# Tuning a nanobody against ribosomal protein uL29

The target is the bacterial large ribosomal subunit protein uL29.

Target sequence: MSKQEISRLRELSQQELLDERQEAKQELFNLKFQWMATRQLSNTARLRLLRQKVARINTLLRERELEGEEVNA

Starting nanobody, numbered sequentially along the chain: QVQLVESGGGLVQAGGSLRLSCAASGRTSDIIMYGWFRQAPGKERDIVAAIDVSDGSTYYADSVKGRFTISRDNAKNTVYLQMNSLKPEDTAVYYCNALIQPPGSDELFESWGQGTQVTVSS

Modelled complex:
Amino acid sequence: MSKQEISRLRELSQQELLDERQEAKQELFNLKFQWMATRQLSNTARLRLLRQKVARINTLLRERELEGEEVNA
Amino acid sequence: QVQLVESGGGLVQAGGSLRLSCAASGRTSDIIMYGWFRQAPGKERDIVAAIDVSDGSTYYADSVKGRFTISRDNAKNTVYLQMNSLKPEDTAVYYCNALIQPPGSDELFESWGQGTQVTVSS
Repeated sequence: MSKQEISRLRELSQQELLDERQEAKQELFNLKFQWMATRQLSNTARLRLLRQKVARINTLLRERELEGEEVNA
Repeated sequence: QVQLVESGGGLVQAGGSLRLSCAASGRTSDIIMYGWFRQAPGKERDIVAAIDVSDGSTYYADSVKGRFTISRDNAKNTVYLQMNSLKPEDTAVYYCNALIQPPGSDELFESWGQGTQVTVSS
């Protein structure tokens, strides 16, 4: 995950982070299932990148909980 | 590196129930999805159900929807298939499967159990 993508995620609101995480999780499920069902997946790098994105978002959400304030404060 | 062991198969009358278990061992933290497959005599091995390790999302084949439930133990490393309202057409060898992706890798691997026989008598 690039420094530019990490910076973009840090600027998102709480709700925007939750929305991005949900979209990433849906794509992850679809890729995992496609491979399991057919043994064919053209973009295994995308699967790894999406796992990293979800982990980054979870970290950002936890940091905000520990700080007790929105990032824009 | 990941081992899967199925249990719980057997002979059951039509309309009955069975619960299959799949115990995983080894590098189980690398597993990202579990699946149950079945292979009837003279047929190809087909997916029956799957469960995503990260959030518990599930898939079911149309032929088993409403009758079968896949679940994962909170203690982890064990996946179940609850089979209700069994039919003779459900007779097959049932296999547990794990989709594996090691940390930092683009590669995908799989592990299979040895299979457990389910026989449904009319």

All structures and binding changes here are computed predictions, not laboratory observations.

## Step 1: Position 101

Would lysine in place of the binder's Gln101 hurt binding?

Result: Yes, it's predicted to hurt. Gln101, in CDR3, makes hydrogen bonds to target Arg51, one through the backbone. Lysine brings a positive charge toward that arginine, probably an unwelcome one, and the variant has no reliable pose. The starting design remains the current lead.

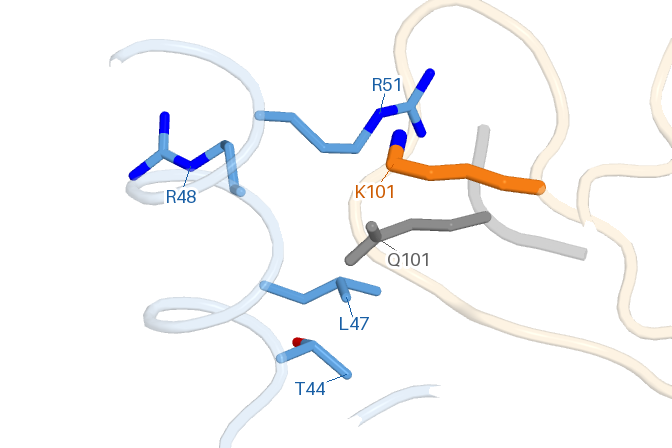
Lysine in place of Gln101 near target Arg48 and Arg51, with the old side chain gray, the new one orange and target residues blue. Dashes in these pictures mark polar contacts in a single prediction; only those that persist from model to model count as bonds in the text.

## Step 2: Positions 57 and 59

Do threonine in place of Ser57 and tryptophan in place of Tyr59 make this a weaker binder?

Result: Not weaker; stronger, in fact, by prediction. These CDR2 positions keep their partners, target Phe29 and Phe33 respectively, and binder Ala50 now also meets Phe33. Larger side chains may cover the rings better, though neither mutation can be credited alone. Both join the current lead.

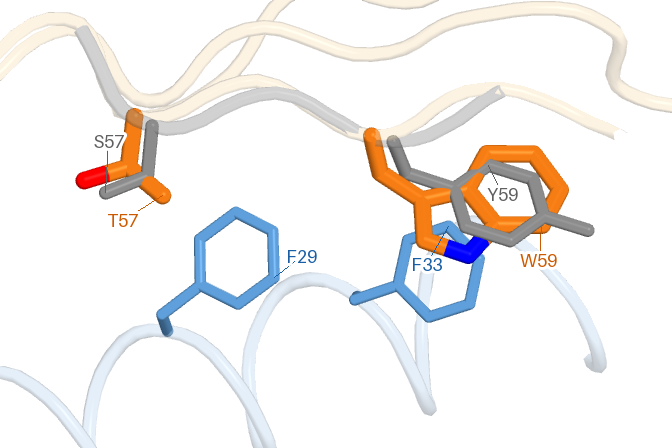
Threonine in place of Ser57 and tryptophan in place of Tyr59, beside target Phe29 and Phe33.

## Step 3: Positions 106 and 110

With glutamate in place of Asp106 and aspartate in place of Glu110, is the candidate stronger or weaker?

Result: Neither; predicted binding is about equivalent. CDR3 position 106 loses its salt bridge to target Arg48 but keeps its backbone hydrogen bond to Thr44. The shorter acid at 110 still pairs with target Arg39. Neither mutation is kept.

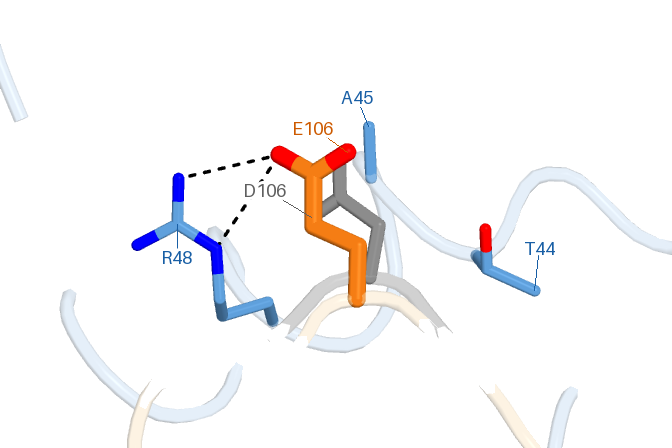
Glutamate in place of Asp106, with target Thr44, Ala45 and Arg48.

## Step 4: Positions 99, 104 and 108

Is binding preserved, improved or reduced with tyrosine in place of Leu99, serine in place of Gly104 and alanine in place of Leu108?

Result: Sharply reduced, the model predicts. In CDR3, Leu99 rests on target Lys32 and Trp35, Gly104 grazes Arg48, and Leu108 lies against Trp35, Thr44 and Leu47. Tyrosine may crowd the site while alanine leaves a gap, but with no trustworthy pose the cause stays open. All three are dropped.

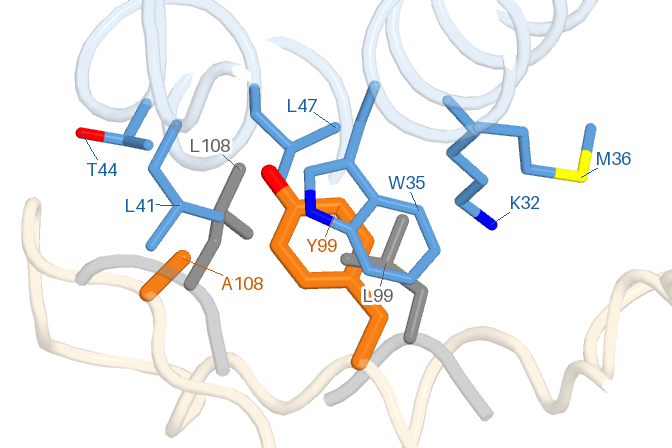
Tyrosine in place of Leu99 and alanine in place of Leu108, around target Lys32, Trp35 and Leu47.

## Step 5: Position 99

Verdict on alanine in place of Leu99?

Result: Predicted to be beneficial. Alanine gives up leucine's packing and only brushes target Trp35 and Met36. Elsewhere, binder Trp59 reaches target Phe29 and binder Trp112 reaches Arg39, so less bulk may let the surfaces settle together. Ala99 joins the current lead.

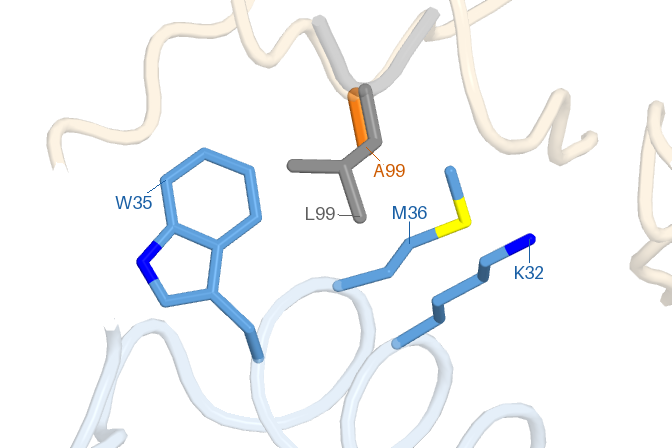
Alanine in place of Leu99, near target Lys32, Trp35 and Met36.

## Step 6: Position 108

Would tryptophan in place of Leu108 hurt binding?

Result: Yes, it's predicted to hurt badly. Leucine fits among target Trp35, Thr44 and Leu47, where a rigid double ring is probably too large. No dependable pose emerges, and Leu108 stays.

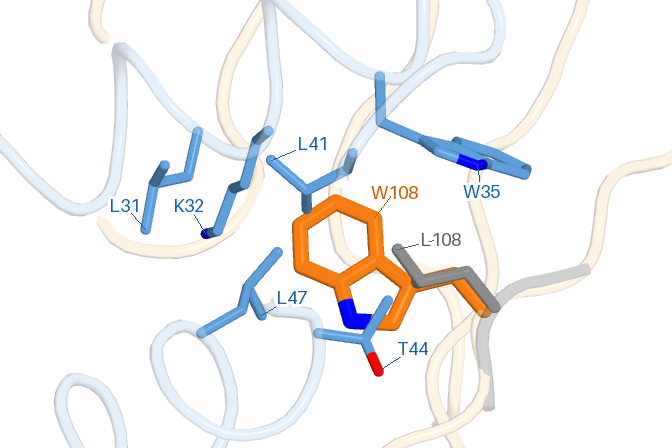
Tryptophan in place of Leu108, overlaid on the earlier pose near target Trp35, Thr44 and Leu47.

## Step 7: Positions 52, 106 and 108

Do arginine in place of Asp52, leucine in place of Asp106 and asparagine in place of Leu108 weaken the binder?

Result: Yes, it is predicted to be far weaker. The mutations remove the acids that pair with target Lys32 and Arg48, and put a polar group against target Trp35 and Leu47. Any of these could explain the lack of a convincing pose. None is kept.

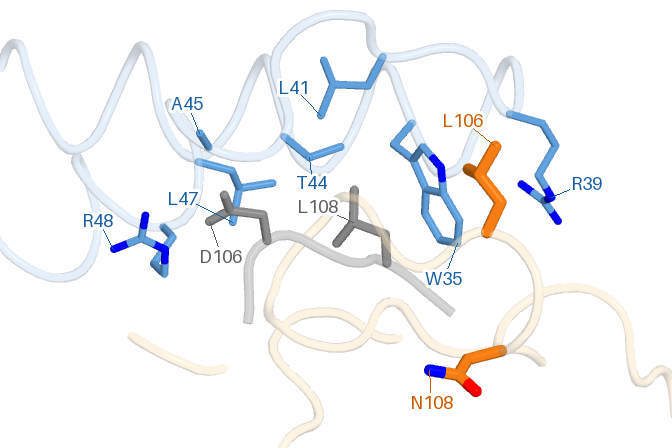
Leucine in place of Asp106 and asparagine in place of Leu108, overlaid on the earlier pose near target Trp35, Leu47 and Arg48.

## Step 8: Position 52

Would asparagine in place of Asp52 make a stronger or a weaker candidate?

Result: Much weaker, by prediction, with no reliable pose. Asp52, in CDR2, sits against target Phe29 and forms a salt bridge with Lys32. Asparagine has nearly the same shape without the charge, which suggests the charge is what matters. Asp52 stays.

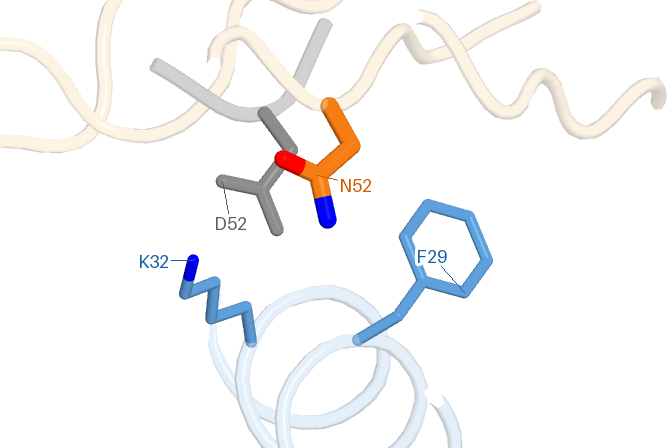
Asparagine in place of Asp52, beside target Phe29 and Lys32.

## Step 9: Positions 99, 108 and 109

Is binding preserved, improved or reduced with proline in place of Ala99, isoleucine in place of Leu108 and leucine in place of Phe109?

Result: Reduced, in the model. Proline presses on target Trp35 and Met36, isoleucine no longer reaches Leu47, and position 109 still just skims Trp35. Binder Asn97 gains a hydrogen bond to target Arg39, but the contacts Trp59 and Trp112 gained in step 5 vanish. These losses may outweigh the gains, and the current lead stands.

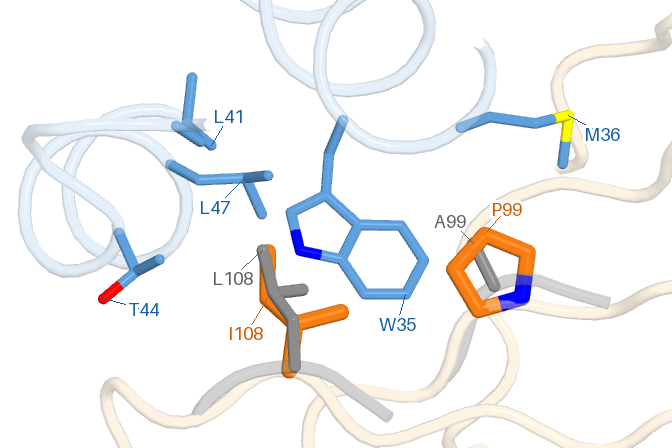
Proline in place of Ala99 and isoleucine in place of Leu108, near target Trp35, Met36 and Leu47.

## Step 10: Positions 54, 97 and 105

Verdict on methionine in place of Ser54, lysine in place of Asn97 and threonine in place of Ser105?

Result: Beneficial, as modelled. Ser54 in CDR2 hardly touches target Lys32, whereas the long, nonpolar methionine reaches a new patch formed by Lys25, Leu28 and Val54. Lys97 turns a glancing contact with target Met36 into packing and a hydrogen bond to its backbone. Position 105 remains at the fringe of target Arg48. The gain comes even though binder Trp59 loses target Phe29 and binder Trp112 loses Arg39. All three mutations join the current lead.

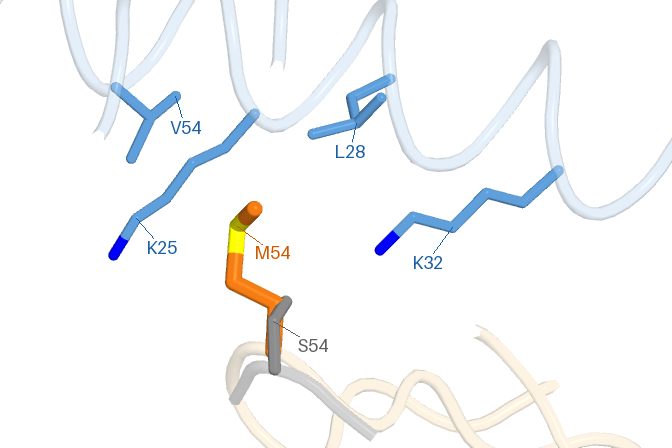
Methionine in place of Ser54, with target Lys25, Leu28, Lys32 and Val54.

## Step 11: Position 35

Would leucine in place of the binder's Gly35 hurt binding?

Result: Yes, severely, the model predicts. This CDR1 glycine scarcely touches target Met36. Leucine packs against it, but binder Met33 and Phe37 lose Met36, and binder Ile32 loses Leu47. The glycine probably leaves room that Met36 needs, and it stays.

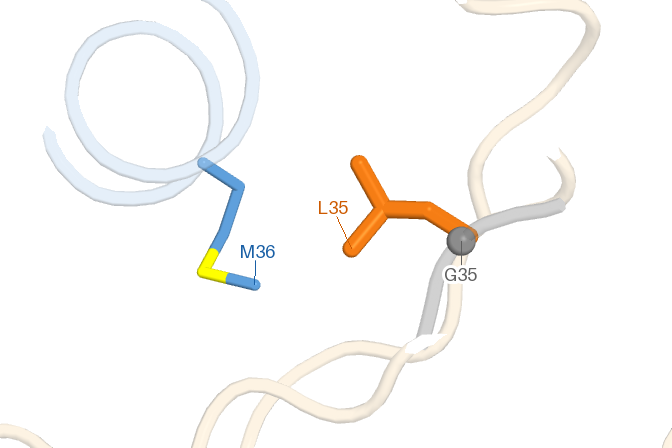
Leucine in place of binder Gly35, beside target Met36.

## Step 12: Positions 32 and 106

Do tryptophan in place of Ile32 and threonine in place of Asp106 make a weaker binder?

Result: Yes, a weaker one, by prediction. In CDR1, tryptophan keeps target Lys32 but trades Leu47 for Trp35. Threonine loses the salt bridge to target Arg48 and the backbone hydrogen bond to Thr44, while binder Leu108 slips off Thr44 and Leu47. Either mutation could be responsible, and neither is kept.

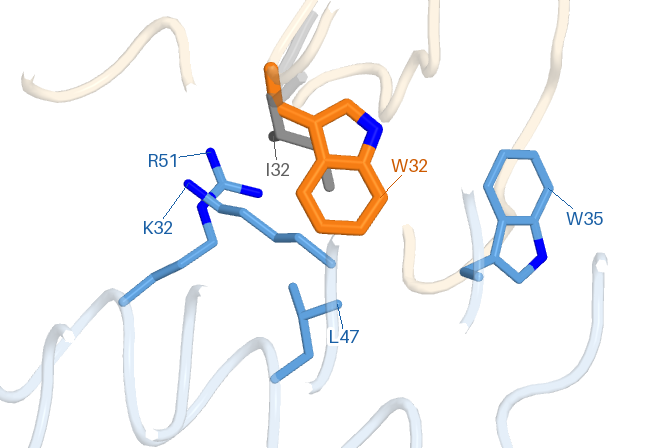
Tryptophan in place of Ile32, among target Lys32, Trp35, Leu47 and Arg51.

## Step 13: Position 97

Is the candidate stronger or weaker with asparagine back in place of Lys97?

Result: Neither; the prediction is about level. Asparagine exchanges lysine's hold on target Met36 for a hydrogen bond to Arg39. This suggests step 10's gain owes little to lysine, leaving Met54 as the likeliest source, though it is never tested alone. Lys97 stays.

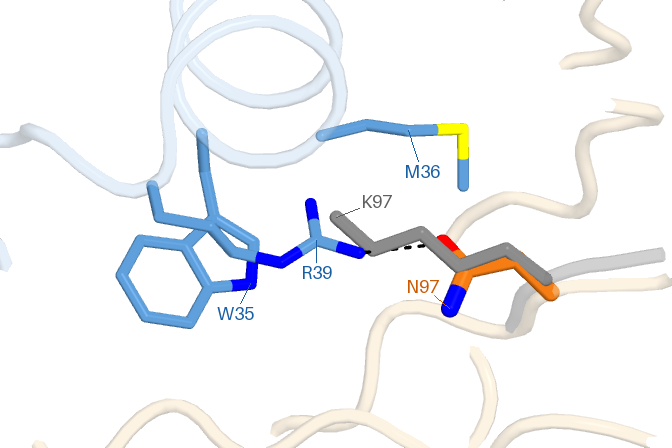
Asparagine in place of Lys97, near target Trp35, Met36 and Arg39.

## Step 14: Position 50

Is binding preserved, improved or reduced with phenylalanine in place of Ala50?

Result: Greatly reduced, as computed. Alanine, in CDR2, touches target Phe33. The new ring reaches both Phe29 and Phe33, but binder Met33 loses both and binder Ile32 loses Leu47. The added bulk seems to displace useful packing, and it is discarded.

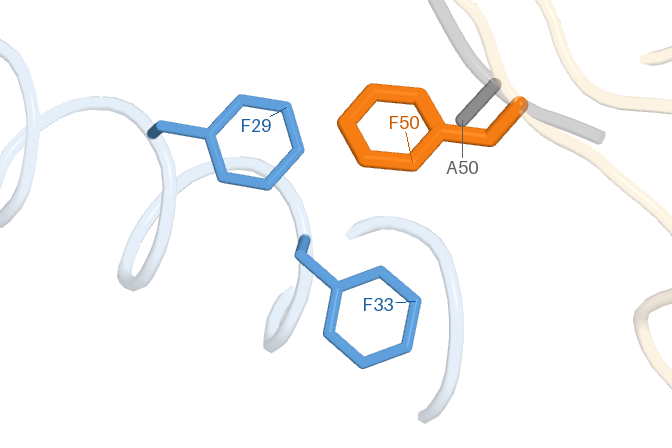
Phenylalanine in place of Ala50, against target Phe29 and Phe33.

## Step 15: Position 50

Verdict on serine in place of Ala50?

Result: Predicted to be neutral. Serine meets target Phe33 just as alanine does, so size appears to matter more here than polarity. The current lead keeps Ala50.

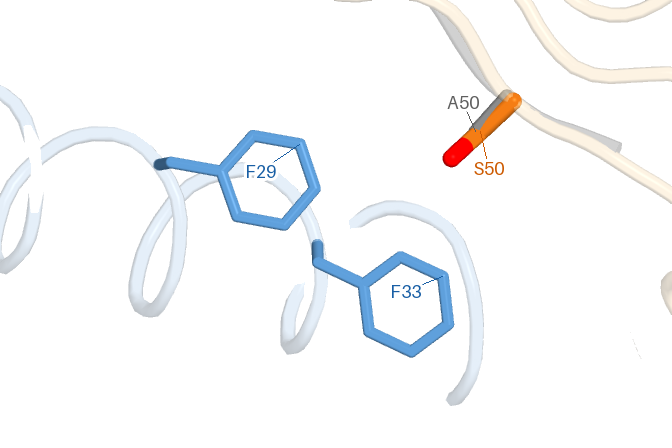
Serine in place of Ala50, beside target Phe29 and Phe33.

## Step 16: Position 110

Would serine in place of Glu110 hurt binding?

Result: No, the model expects no real effect. The salt bridge to target Arg39 goes, while binder Phe109 gains a backbone hydrogen bond to target Trp35. Either that compensates or the bridge contributes little. Glu110 stays.

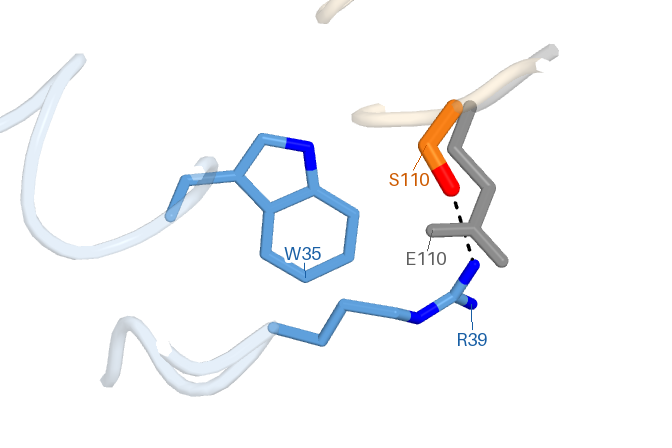
Serine in place of Glu110, near target Trp35 and Arg39.

## Step 17: Positions 35 and 101

Do phenylalanine in place of Gly35 and aspartate in place of Gln101 weaken the binder?

Result: Yes, drastically, by prediction, and no credible pose remains. Phenylalanine probably crowds target Met36, as leucine seems to in step 11. Aspartate might suit target Arg48 and Arg51 in charge, but it is shorter than the glutamine that contacts them, and its own effect is unknown. Both are dropped.

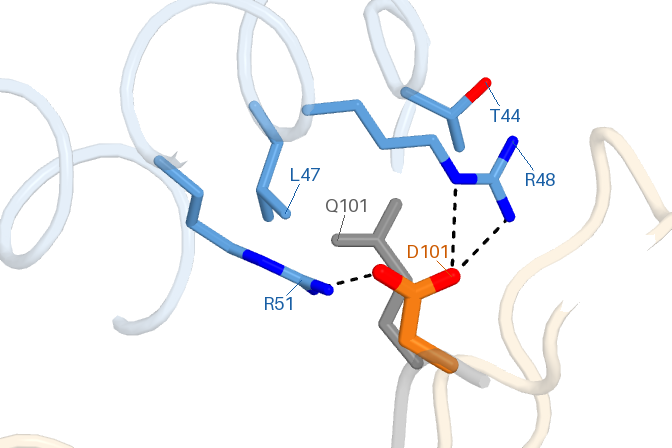
Aspartate in place of Gln101, near target Arg48 and Arg51.

## Step 18: Positions 52 and 99

Would alanine in place of Asp52 and leucine in place of Ala99 make a stronger or a weaker candidate?

Result: Far weaker, the model suggests. The salt bridge to target Lys32 disappears and the binder shifts, with Ala52 landing on target Ala37 and Leu99 on Asn30 and Phe33. Binder Asp106 also loses its hydrogen bond to Thr44. Steps 5 and 8 make both mutations suspects, and neither is kept.

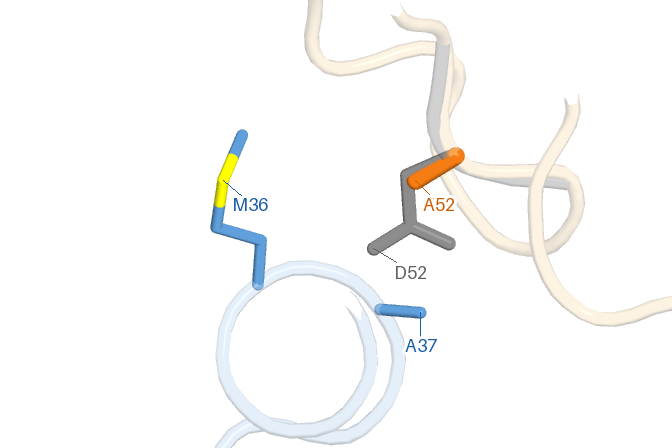
Alanine in place of Asp52, with the old binder overlaid on the new pose near target Met36 and Ala37.

## Step 19: Position 59

Is binding preserved, improved or reduced with tyrosine back in place of Trp59?

Result: Preserved, by prediction. Either ring lies against target Phe33. This hints that Thr57 matters more in step 2, although the surrounding design has since changed. Trp59 stays.

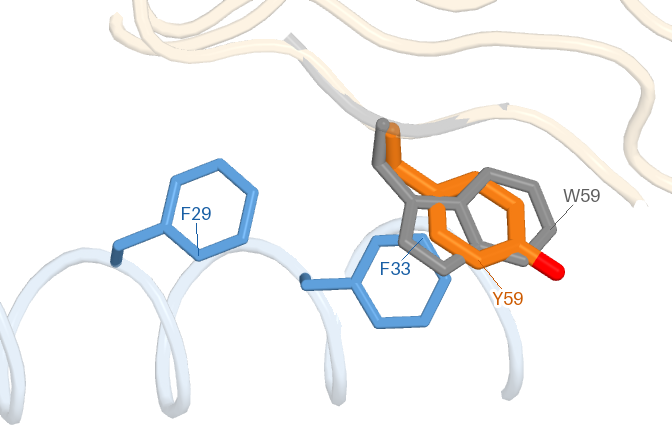
Tyrosine in place of Trp59, beside target Phe29 and Phe33.

## What this target wants

The best design is the lead from step 10, carrying Met54, Thr57, Trp59, Lys97, Ala99 and Thr105. It is predicted to bind far better than the start, with a confidently modelled interface.

Final sequence: QVQLVESGGGLVQAGGSLRLSCAASGRTSDIIMYGWFRQAPGKERDIVAAIDVMDGTTWYADSVKGRFTISRDNAKNTVYLQMNSLKPEDTAVYYCKAAIQPPGTDELFESWGQGTQVTVSS

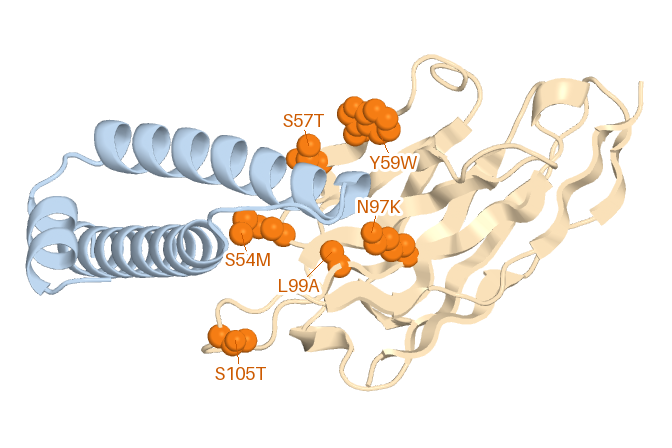
The final complex, with the target pale blue, the binder pale orange and side chains that differ from the start as orange spheres.

The predictions favor a close nonpolar fit along the target's helices. Binder Met33, Thr57 and an aromatic ring at 59 cover target Phe29 and Phe33, framework Phe37 meets target Met36, and Ile32 and Leu108 share target Leu47. Methionine at 54 extends the interface to target Leu28 and Val54.

Among polar contacts, they most clearly favor Asp52 opposite target Lys32, along with Gln101 at Arg51 and probably an acid at 106 near Thr44 and Arg48. Binder positions 97 and 110 are more forgiving.

They also favor leaving room, with glycine at binder position 35, alanine or serine at 50 and alanine at 99. Avoid bulk at those positions, an oversized ring at 108, a positive charge at 101 and any loss of the negative charge at 52.